# Reading a nanobody interface, replacement by replacement

The surface this nanobody covers is a patch of strands and an adjoining loop, where hydrophobic side chains lie among charged ones. It belongs to an AMP-activated protein kinase glycogen-binding domain-containing protein from Victivallales.

Target sequence: MRRRIMAGKNMTKTNRPIRRRVTFLLEDEPGKVVAVAGSFNDWLPDKQLVDKNGDGIYTGTMMLEPGVYEYKFVINGEWKIDERNPNFVPNDIGSLNSVLELESK

Starting nanobody: EVQLVESGGGLVQPGRSLTLSCAASGFTVGDYNMGWYRQAPGKQRELVAAIAGGVIYYADSVKGRFTISRDNAKNSIYLQMNSLRPEDTALYYCAANIVKGGSISIYWGQGTQVTVSS

A model of the two together, with the target as the first chain:
Amino acid sequence: MRRRIMAGKNMTKTNRPIRRRVTFLLEDEPGKVVAVAGSFNDWLPDKQLVDKNGDGIYTGTMMLEPGVYEYKFVINGEWKIDERNPNFVPNDIGSLNSVLELESK
Amino acid sequence: EVQLVESGGGLVQPGRSLTLSCAASGFTVGDYNMGWYRQAPGKQRELVAAIAGGVIYYADSVKGRFTISRDNAKNSIYLQMNSLRPEDTALYYCAANIVKGGSISIYWGQGTQVTVSS
Repeated sequence: MRRRIMAGKNMTKTNRPIRRRVTFLLEDEPGKVVAVAGSFNDWLPDKQLVDKNGDGIYTGTMMLEPGVYEYKFVINGEWKIDERNPNFVPNDIGSLNSVLELESK
Repeated sequence: EVQLVESGGGLVQPGRSLTLSCAASGFTVGDYNMGWYRQAPGKQRELVAAIAGGVIYYADSVKGRFTISRDNAKNSIYLQMNSLRPEDTALYYCAANIVKGGSISIYWGQGTQVTVSS
């Protein structure tokens, strides 16, 4: 989408943030309903991870702008951190959130 | 300069116990998010236990057998590992991270080997 700028020059060509492809991956048992929720989707578990091969490897891809995001997996309704991700922070409700950093480059 | 030094690994029989230690320098352990991770050959590194502020976390595979603790006076964290199993065999790492100002800093120790075998 092109932003119309009546006062500015050349804003639409150089100021657009470059989004990054992010793949979330969870290893679990087959047959579960898995989503990811975080600061990127207002903590709504609406981004599904899919086990395409039925072997318990759930993946899903998003396009995100550079930044630092917090997230959790939601596995059959249970909220869990991403144990493969070494970065985490405490949250205000007595648990941990996983942390994703996307560098602007 | 940040350093993390693990110790306490070794070869033990199944069912026995070990205590791992991680001594930190260059920062205060209470100010960082601290964790124990392990990596077995051919497997991905995985979180085992974490302590961050007043929050403690355990992976399901170790819950009830492992205990993480923090001693601010010694600037160290510990992992008490009870009822050890062969599948606990791995290189165990201490790690410290902090998130500030839109970026993440993480520091790793060199690791200490735990081998559980008959």

Every structure and binding effect described here is computed, not measured. Each round alters the reference, meaning the best design so far. Numbering is sequential along each chain, not by an antibody scheme.

## Round 1

The binder's Asn33, in CDR1, rests on target Phe88 and hydrogen-bonds to its backbone, while its Val55, in CDR2, covers target Pro90, Gly94, Ser95 and Leu96. What would you expect from Asn33→Ile with Val55→His?

Expect much weaker binding, so the reference stays. The variant cannot be placed reliably on the target, and this pair alone cannot show which replacement is responsible.

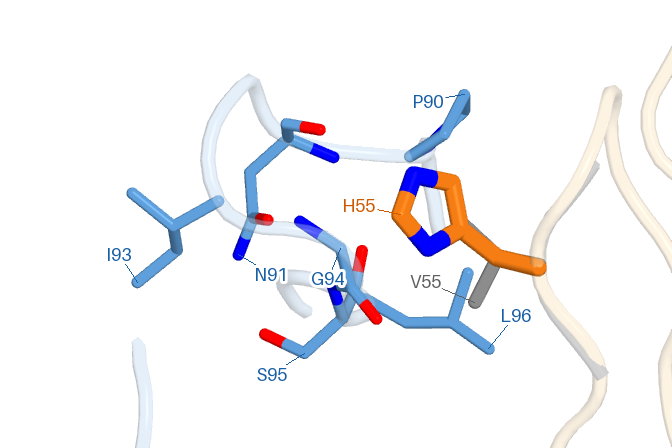
Val55→His laid onto the reference pose near target Pro90, Gly94, Ser95 and Leu96, with the old side chain gray, the new orange and target residues blue. The close-ups each come from a single predicted structure, whose polar contacts are dashed; the text goes by what most predictions agree on, which may be fewer bonds.

## Round 2

The binder's Asn33 holds target Phe88, and its Ile106, in CDR3, leans on target Pro86. Could Asn33→Trp with Ile106→Asn weaken the interaction?

Yes, predicted binding falls sharply, and the pair is dropped. No dependable pose emerges. Tryptophan may be too bulky to replace a small hydrogen-bonding amide, but its effect is not isolated.

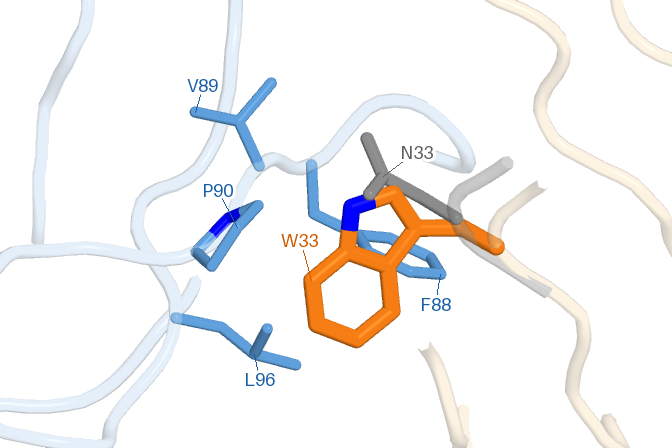
Asn33→Trp with target Phe88, Val89, Pro90 and Leu96.

## Round 3

In CDR3, Ile104 lies against target Asn87, Val99 and Glu101, and its backbone hydrogen-bonds to that glutamate. Does Ile104→Lys strengthen or weaken the complex?

It weakens the modelled complex, so isoleucine stays. Lysine only grazes those residues and forms no salt bridge. The binder's Asn97 gains a hydrogen bond to target Asn87, but its Val99 loses contact with target Val89 and Val99. Hydrophobic packing probably matters more here than complementary charge.

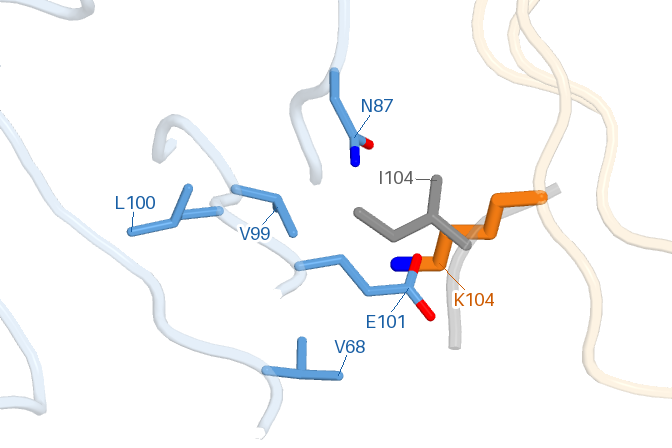
Ile104→Lys with target Asn87, Val99 and Glu101.

## Round 4

Tyr57, in CDR2, contacts target Ile81, Glu83 and Leu96 and hydrogen-bonds to the glutamate. Asn97, in CDR3, brushes target Pro86, Asn87 and Phe88. With Tyr57→Val and Asn97→Trp, is binding tightened or loosened?

Greatly loosened, by prediction, and neither is kept. The new contacts are uncertain. Valine lacks tyrosine's reach and hydroxyl, and tryptophan may crowd the interface, so either could contribute.

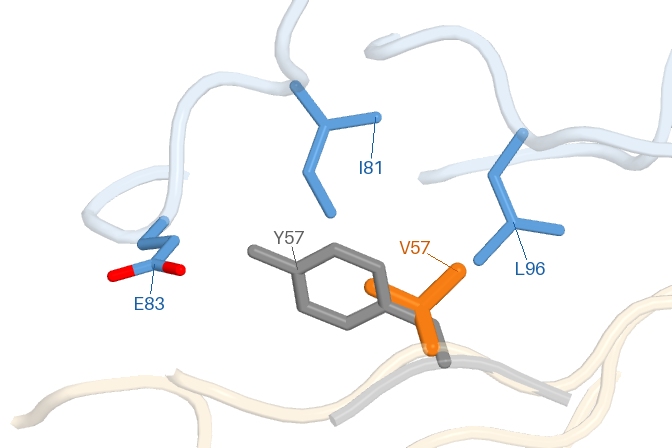
Tyr57→Val laid onto the reference pose, with target Ile81, Glu83 and Leu96.

## Round 5

Gly35, in CDR1, scarcely reaches target Phe88. What would you expect from Gly35→Ile?

Expect roughly unchanged binding, so glycine remains. Isoleucine settles against target Pro86 and Phe88, and the binder's Ala52 also meets that phenylalanine. However, framework Tyr37 and Leu47 lose their hydrogen bonds to the backbones of target Pro86 and Glu83, respectively. The gains and losses plausibly cancel.

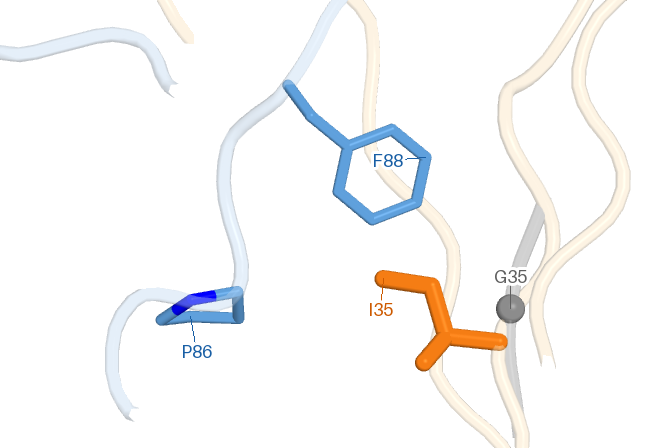
Gly35→Ile with target Pro86 and Phe88.

## Round 6

The binder's Val99, in CDR3, nestles against the target's Val89 and Val99. Could Val99→Trp weaken the interaction?

Yes, computed binding is weaker, and valine stays. Tryptophan finds no lasting contact with the target, and the binder's Ile104 loses its packing against target Glu101. The large ring probably cannot fit where a compact side chain does.

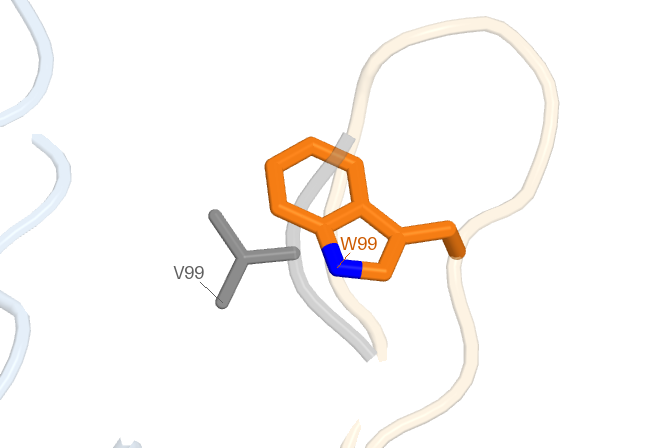
Val99→Trp, with the old binder laid onto the new pose and no target residue near enough to draw.

## Round 7

The binder's Ile106 makes a nonpolar contact with Pro86 in the target's loop. Does Ile106→Asn alone strengthen or weaken the complex?

It strengthens the predicted complex, and this variant becomes the reference. Asparagine trades the proline contact for a hydrogen bond to target Asn87, suggesting that a polar partner suits this spot better. In hindsight, Asn33→Trp is the likelier cause of the loss in round 2.

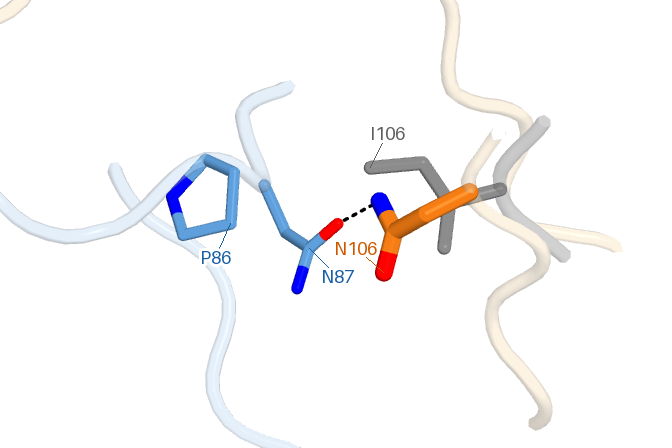
Ile106→Asn with target Pro86 and Asn87.

## Round 8

Ser103, in CDR3, skims target Val68 and Glu101. With Ser103→Met, is binding tightened or loosened?

Seemingly neither, in the model, and serine is retained. Methionine only brushes target Glu101, so its extra hydrophobic surface apparently finds little to cover.

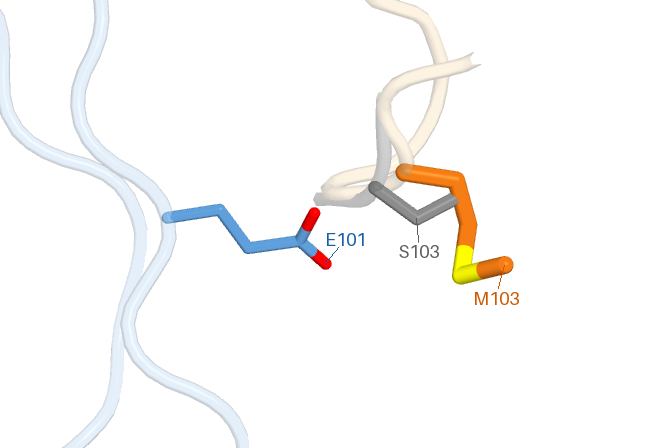
Ser103→Met with target Glu101.

## Round 9

The binder's Asn106 now hydrogen-bonds to target Asn87. What would you expect from Asn106→Met?

Expect weaker binding, so asparagine stays. Methionine gives up the bond and rests on target Pro86, as isoleucine did. Both nonpolar residues trail asparagine, which points to the hydrogen bond as the useful feature.

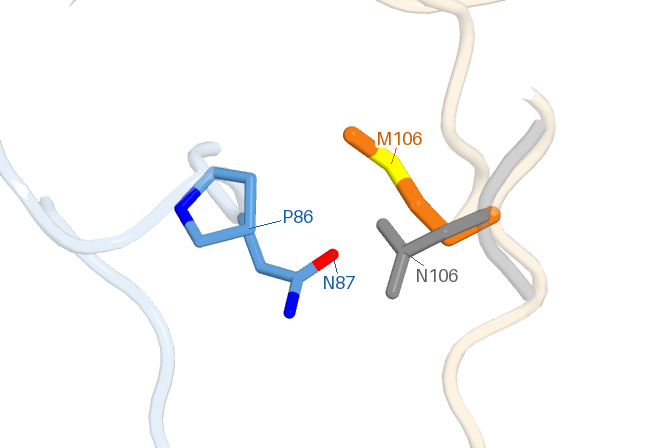
Asn106→Met with target Pro86 and Asn87.

## Round 10

The binder's Ser103 makes only glancing contact with target Val68 and Glu101. Could Ser103→Gly weaken the interaction?

Unlikely, since predicted binding stays similar, and the reference is unchanged. Glycine skims the same residues, although the binder's Val55 loses contact with target Pro90. With longer and shorter residues both tolerated, this side chain seems to contribute little.

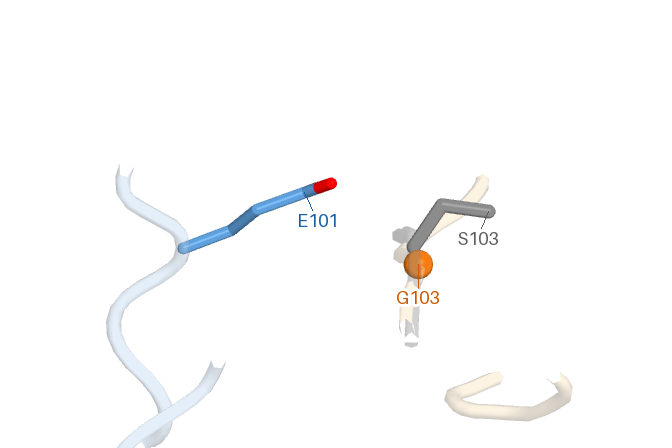
Ser103→Gly with target Glu101.

## Round 11

Lacking a side chain, the binder's Gly35 hardly meets target Phe88. Does Gly35→Met strengthen or weaken the complex?

It greatly weakens the modelled complex and is discarded. Methionine reaches target Phe88, but the binder's Leu47 loses its packing against target Glu83, and the two chains' Val99 residues part. Since isoleucine is tolerated, methionine's longer reach may be what disturbs the fit.

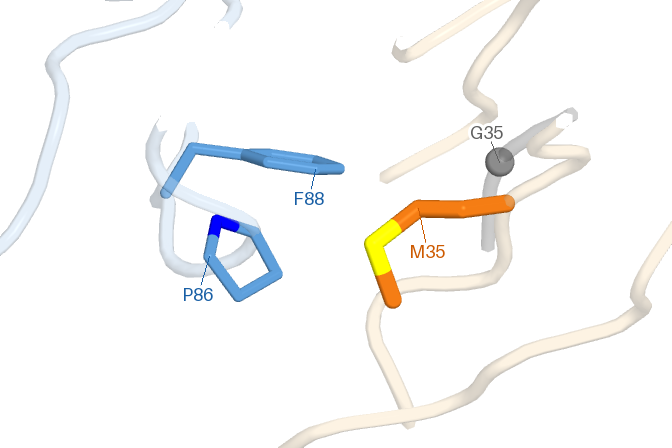
Gly35→Met with target Pro86 and Phe88.

## Round 12

The binder's Asn33 both touches target Phe88 and hydrogen-bonds to its backbone. With Asn33→Ile alone, is binding tightened or loosened?

Severely loosened, by prediction, so asparagine remains. No reliable pose is found. Isoleucine is similar in size, but its side chain cannot hydrogen-bond, suggesting that the amide anchors the binder to this strand. This replacement could suffice to explain round 1, leaving the effect of Val55→His unknown.

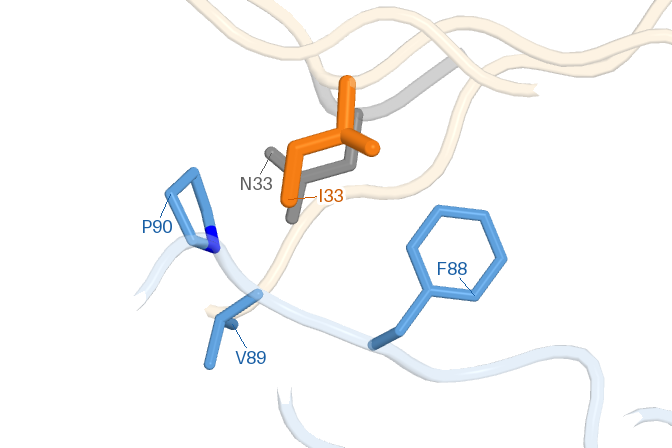
Asn33→Ile with target Phe88, Val89 and Pro90.

## Round 13

Ala59, in CDR2, just reaches target Glu83, while Gly102, in CDR3, grazes target Val68 and Glu101. What would you expect from Ala59→Lys with Gly102→Arg?

Expect stronger binding, and both enter the reference. Lysine lies along target Glu83 and forms a salt bridge with it, whereas arginine only brushes target Gly67, Val68 and Glu101. The binder's Ile104 loses its contact with target Val99 and its backbone hydrogen bond to target Glu101. Charge pairing is a plausible reason for the gain, but neither replacement is tested alone.

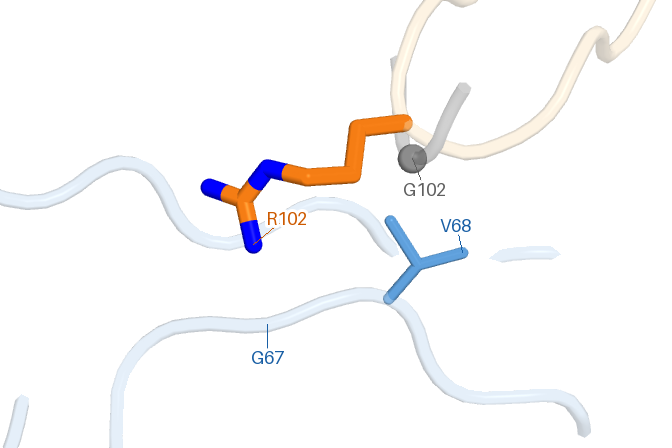
Gly102→Arg with target Gly67 and Val68.

## Round 14

The binder's Val55 now covers target Gly94, Ser95 and Leu96, and its Asn97 hydrogen-bonds to the backbone of target Pro86. Could Val55→Ile with Asn97→Gln weaken the interaction?

Yes, computed binding drops steeply, and neither is kept. Isoleucine adds contact with target Pro90, glutamine bonds to the backbone of target Phe88 instead, and the binder's Asn106 meets target Pro86. Meanwhile, the binder's Val99 leaves both target valines, and its Ile104 leaves target Asn87. Each replacement adds just one carbon, yet one or both may displace CDR3.

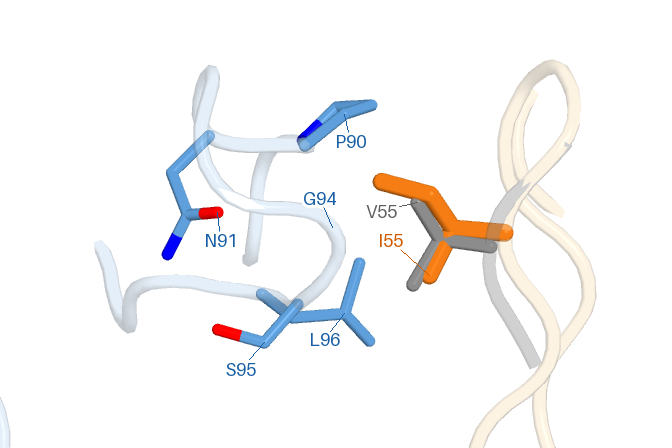
Val55→Ile with target Pro90, Gly94, Ser95 and Leu96.

## Round 15

Ile98, in CDR3, has no consistent contact with the target. Does Ile98→Arg strengthen or weaken the complex?

It strengthens the predicted complex and joins the reference. Arginine makes no lasting target contact either, but the neighboring Asn97 gains a hydrogen bond to the backbone of target Phe88. The benefit may be indirect, through the shape of CDR3, as arginine's own contacts do not explain it.

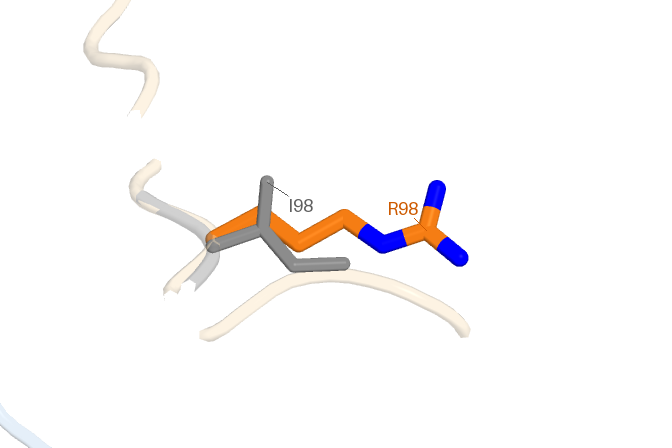
Ile98→Arg, with no target residue near enough to draw.

## Round 16

The binder's Asn97 now hydrogen-bonds to the backbones of target Pro86 and Phe88 and rests against the latter. Its Ile104 contacts target Asn87 and Glu101. With Asn97→Asp and Ile104→Leu, is binding tightened or loosened?

Greatly loosened, in the model, so the reference stands. Aspartate keeps the bond to target Phe88, loses the one to Pro86 and shifts its packing to Asn87. Leucine keeps isoleucine's partners, and the binder's Leu47 meets target Phe88. Losing asparagine's hydrogen-bond donor may be costly, though leucine's different shape could also matter.

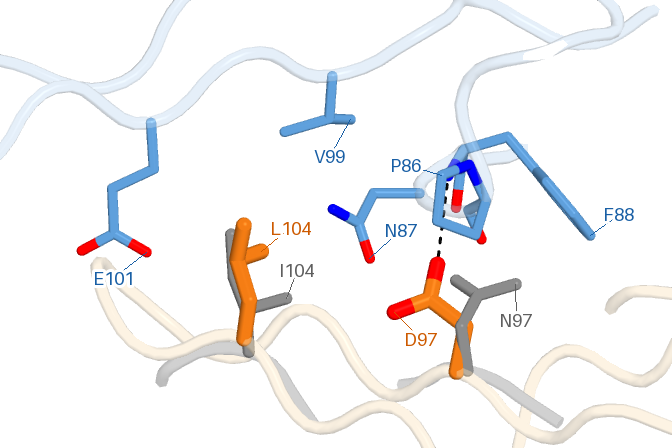
Asn97→Asp and Ile104→Leu with target Pro86, Asn87, Phe88, Val99 and Glu101.

## What this target wants

The best design is that of round 15. It carries Ala59→Lys, Ile98→Arg, Gly102→Arg and Ile106→Asn, and is predicted to bind far better than the start, with a confidently modelled interface.

Final nanobody: EVQLVESGGGLVQPGRSLTLSCAASGFTVGDYNMGWYRQAPGKQRELVAAIAGGVIYYKDSVKGRFTISRDNAKNSIYLQMNSLRPEDTALYYCAANRVKGRSISNYWGQGTQVTVSS

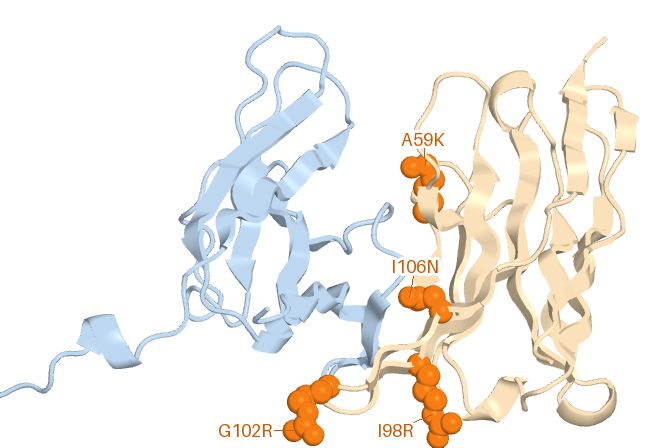
The whole final complex, with the target pale blue, the binder pale orange and side chains that differ from the start as orange spheres.

The predictions favor short amides facing the target's Pro86, Asn87 and Phe88. Single replacements support asparagine at binder positions 33 and 106, while the case for Asn97 rests on its contacts and on paired replacements. Beside them, the binder's Val99 and Ile104 supply compact hydrophobic packing against the target's strands.

In CDR2, the modelled interface uses Val55 and Tyr57 around target Leu96, with Tyr57 and Lys59 engaging target Glu83. Framework Asp60 pairs with target Lys80. The binder's Lys59 and Arg102 are favored as a pair, and its Arg98 helps without steady contact. Position 103 tolerates both methionine and glycine.

The predictions argue against nonpolar residues at binder positions 33 and 106, methionine at 35, tryptophan at 99 and lysine at 104. They also counsel against adding a contact at the expense of the packing CDR3 already makes.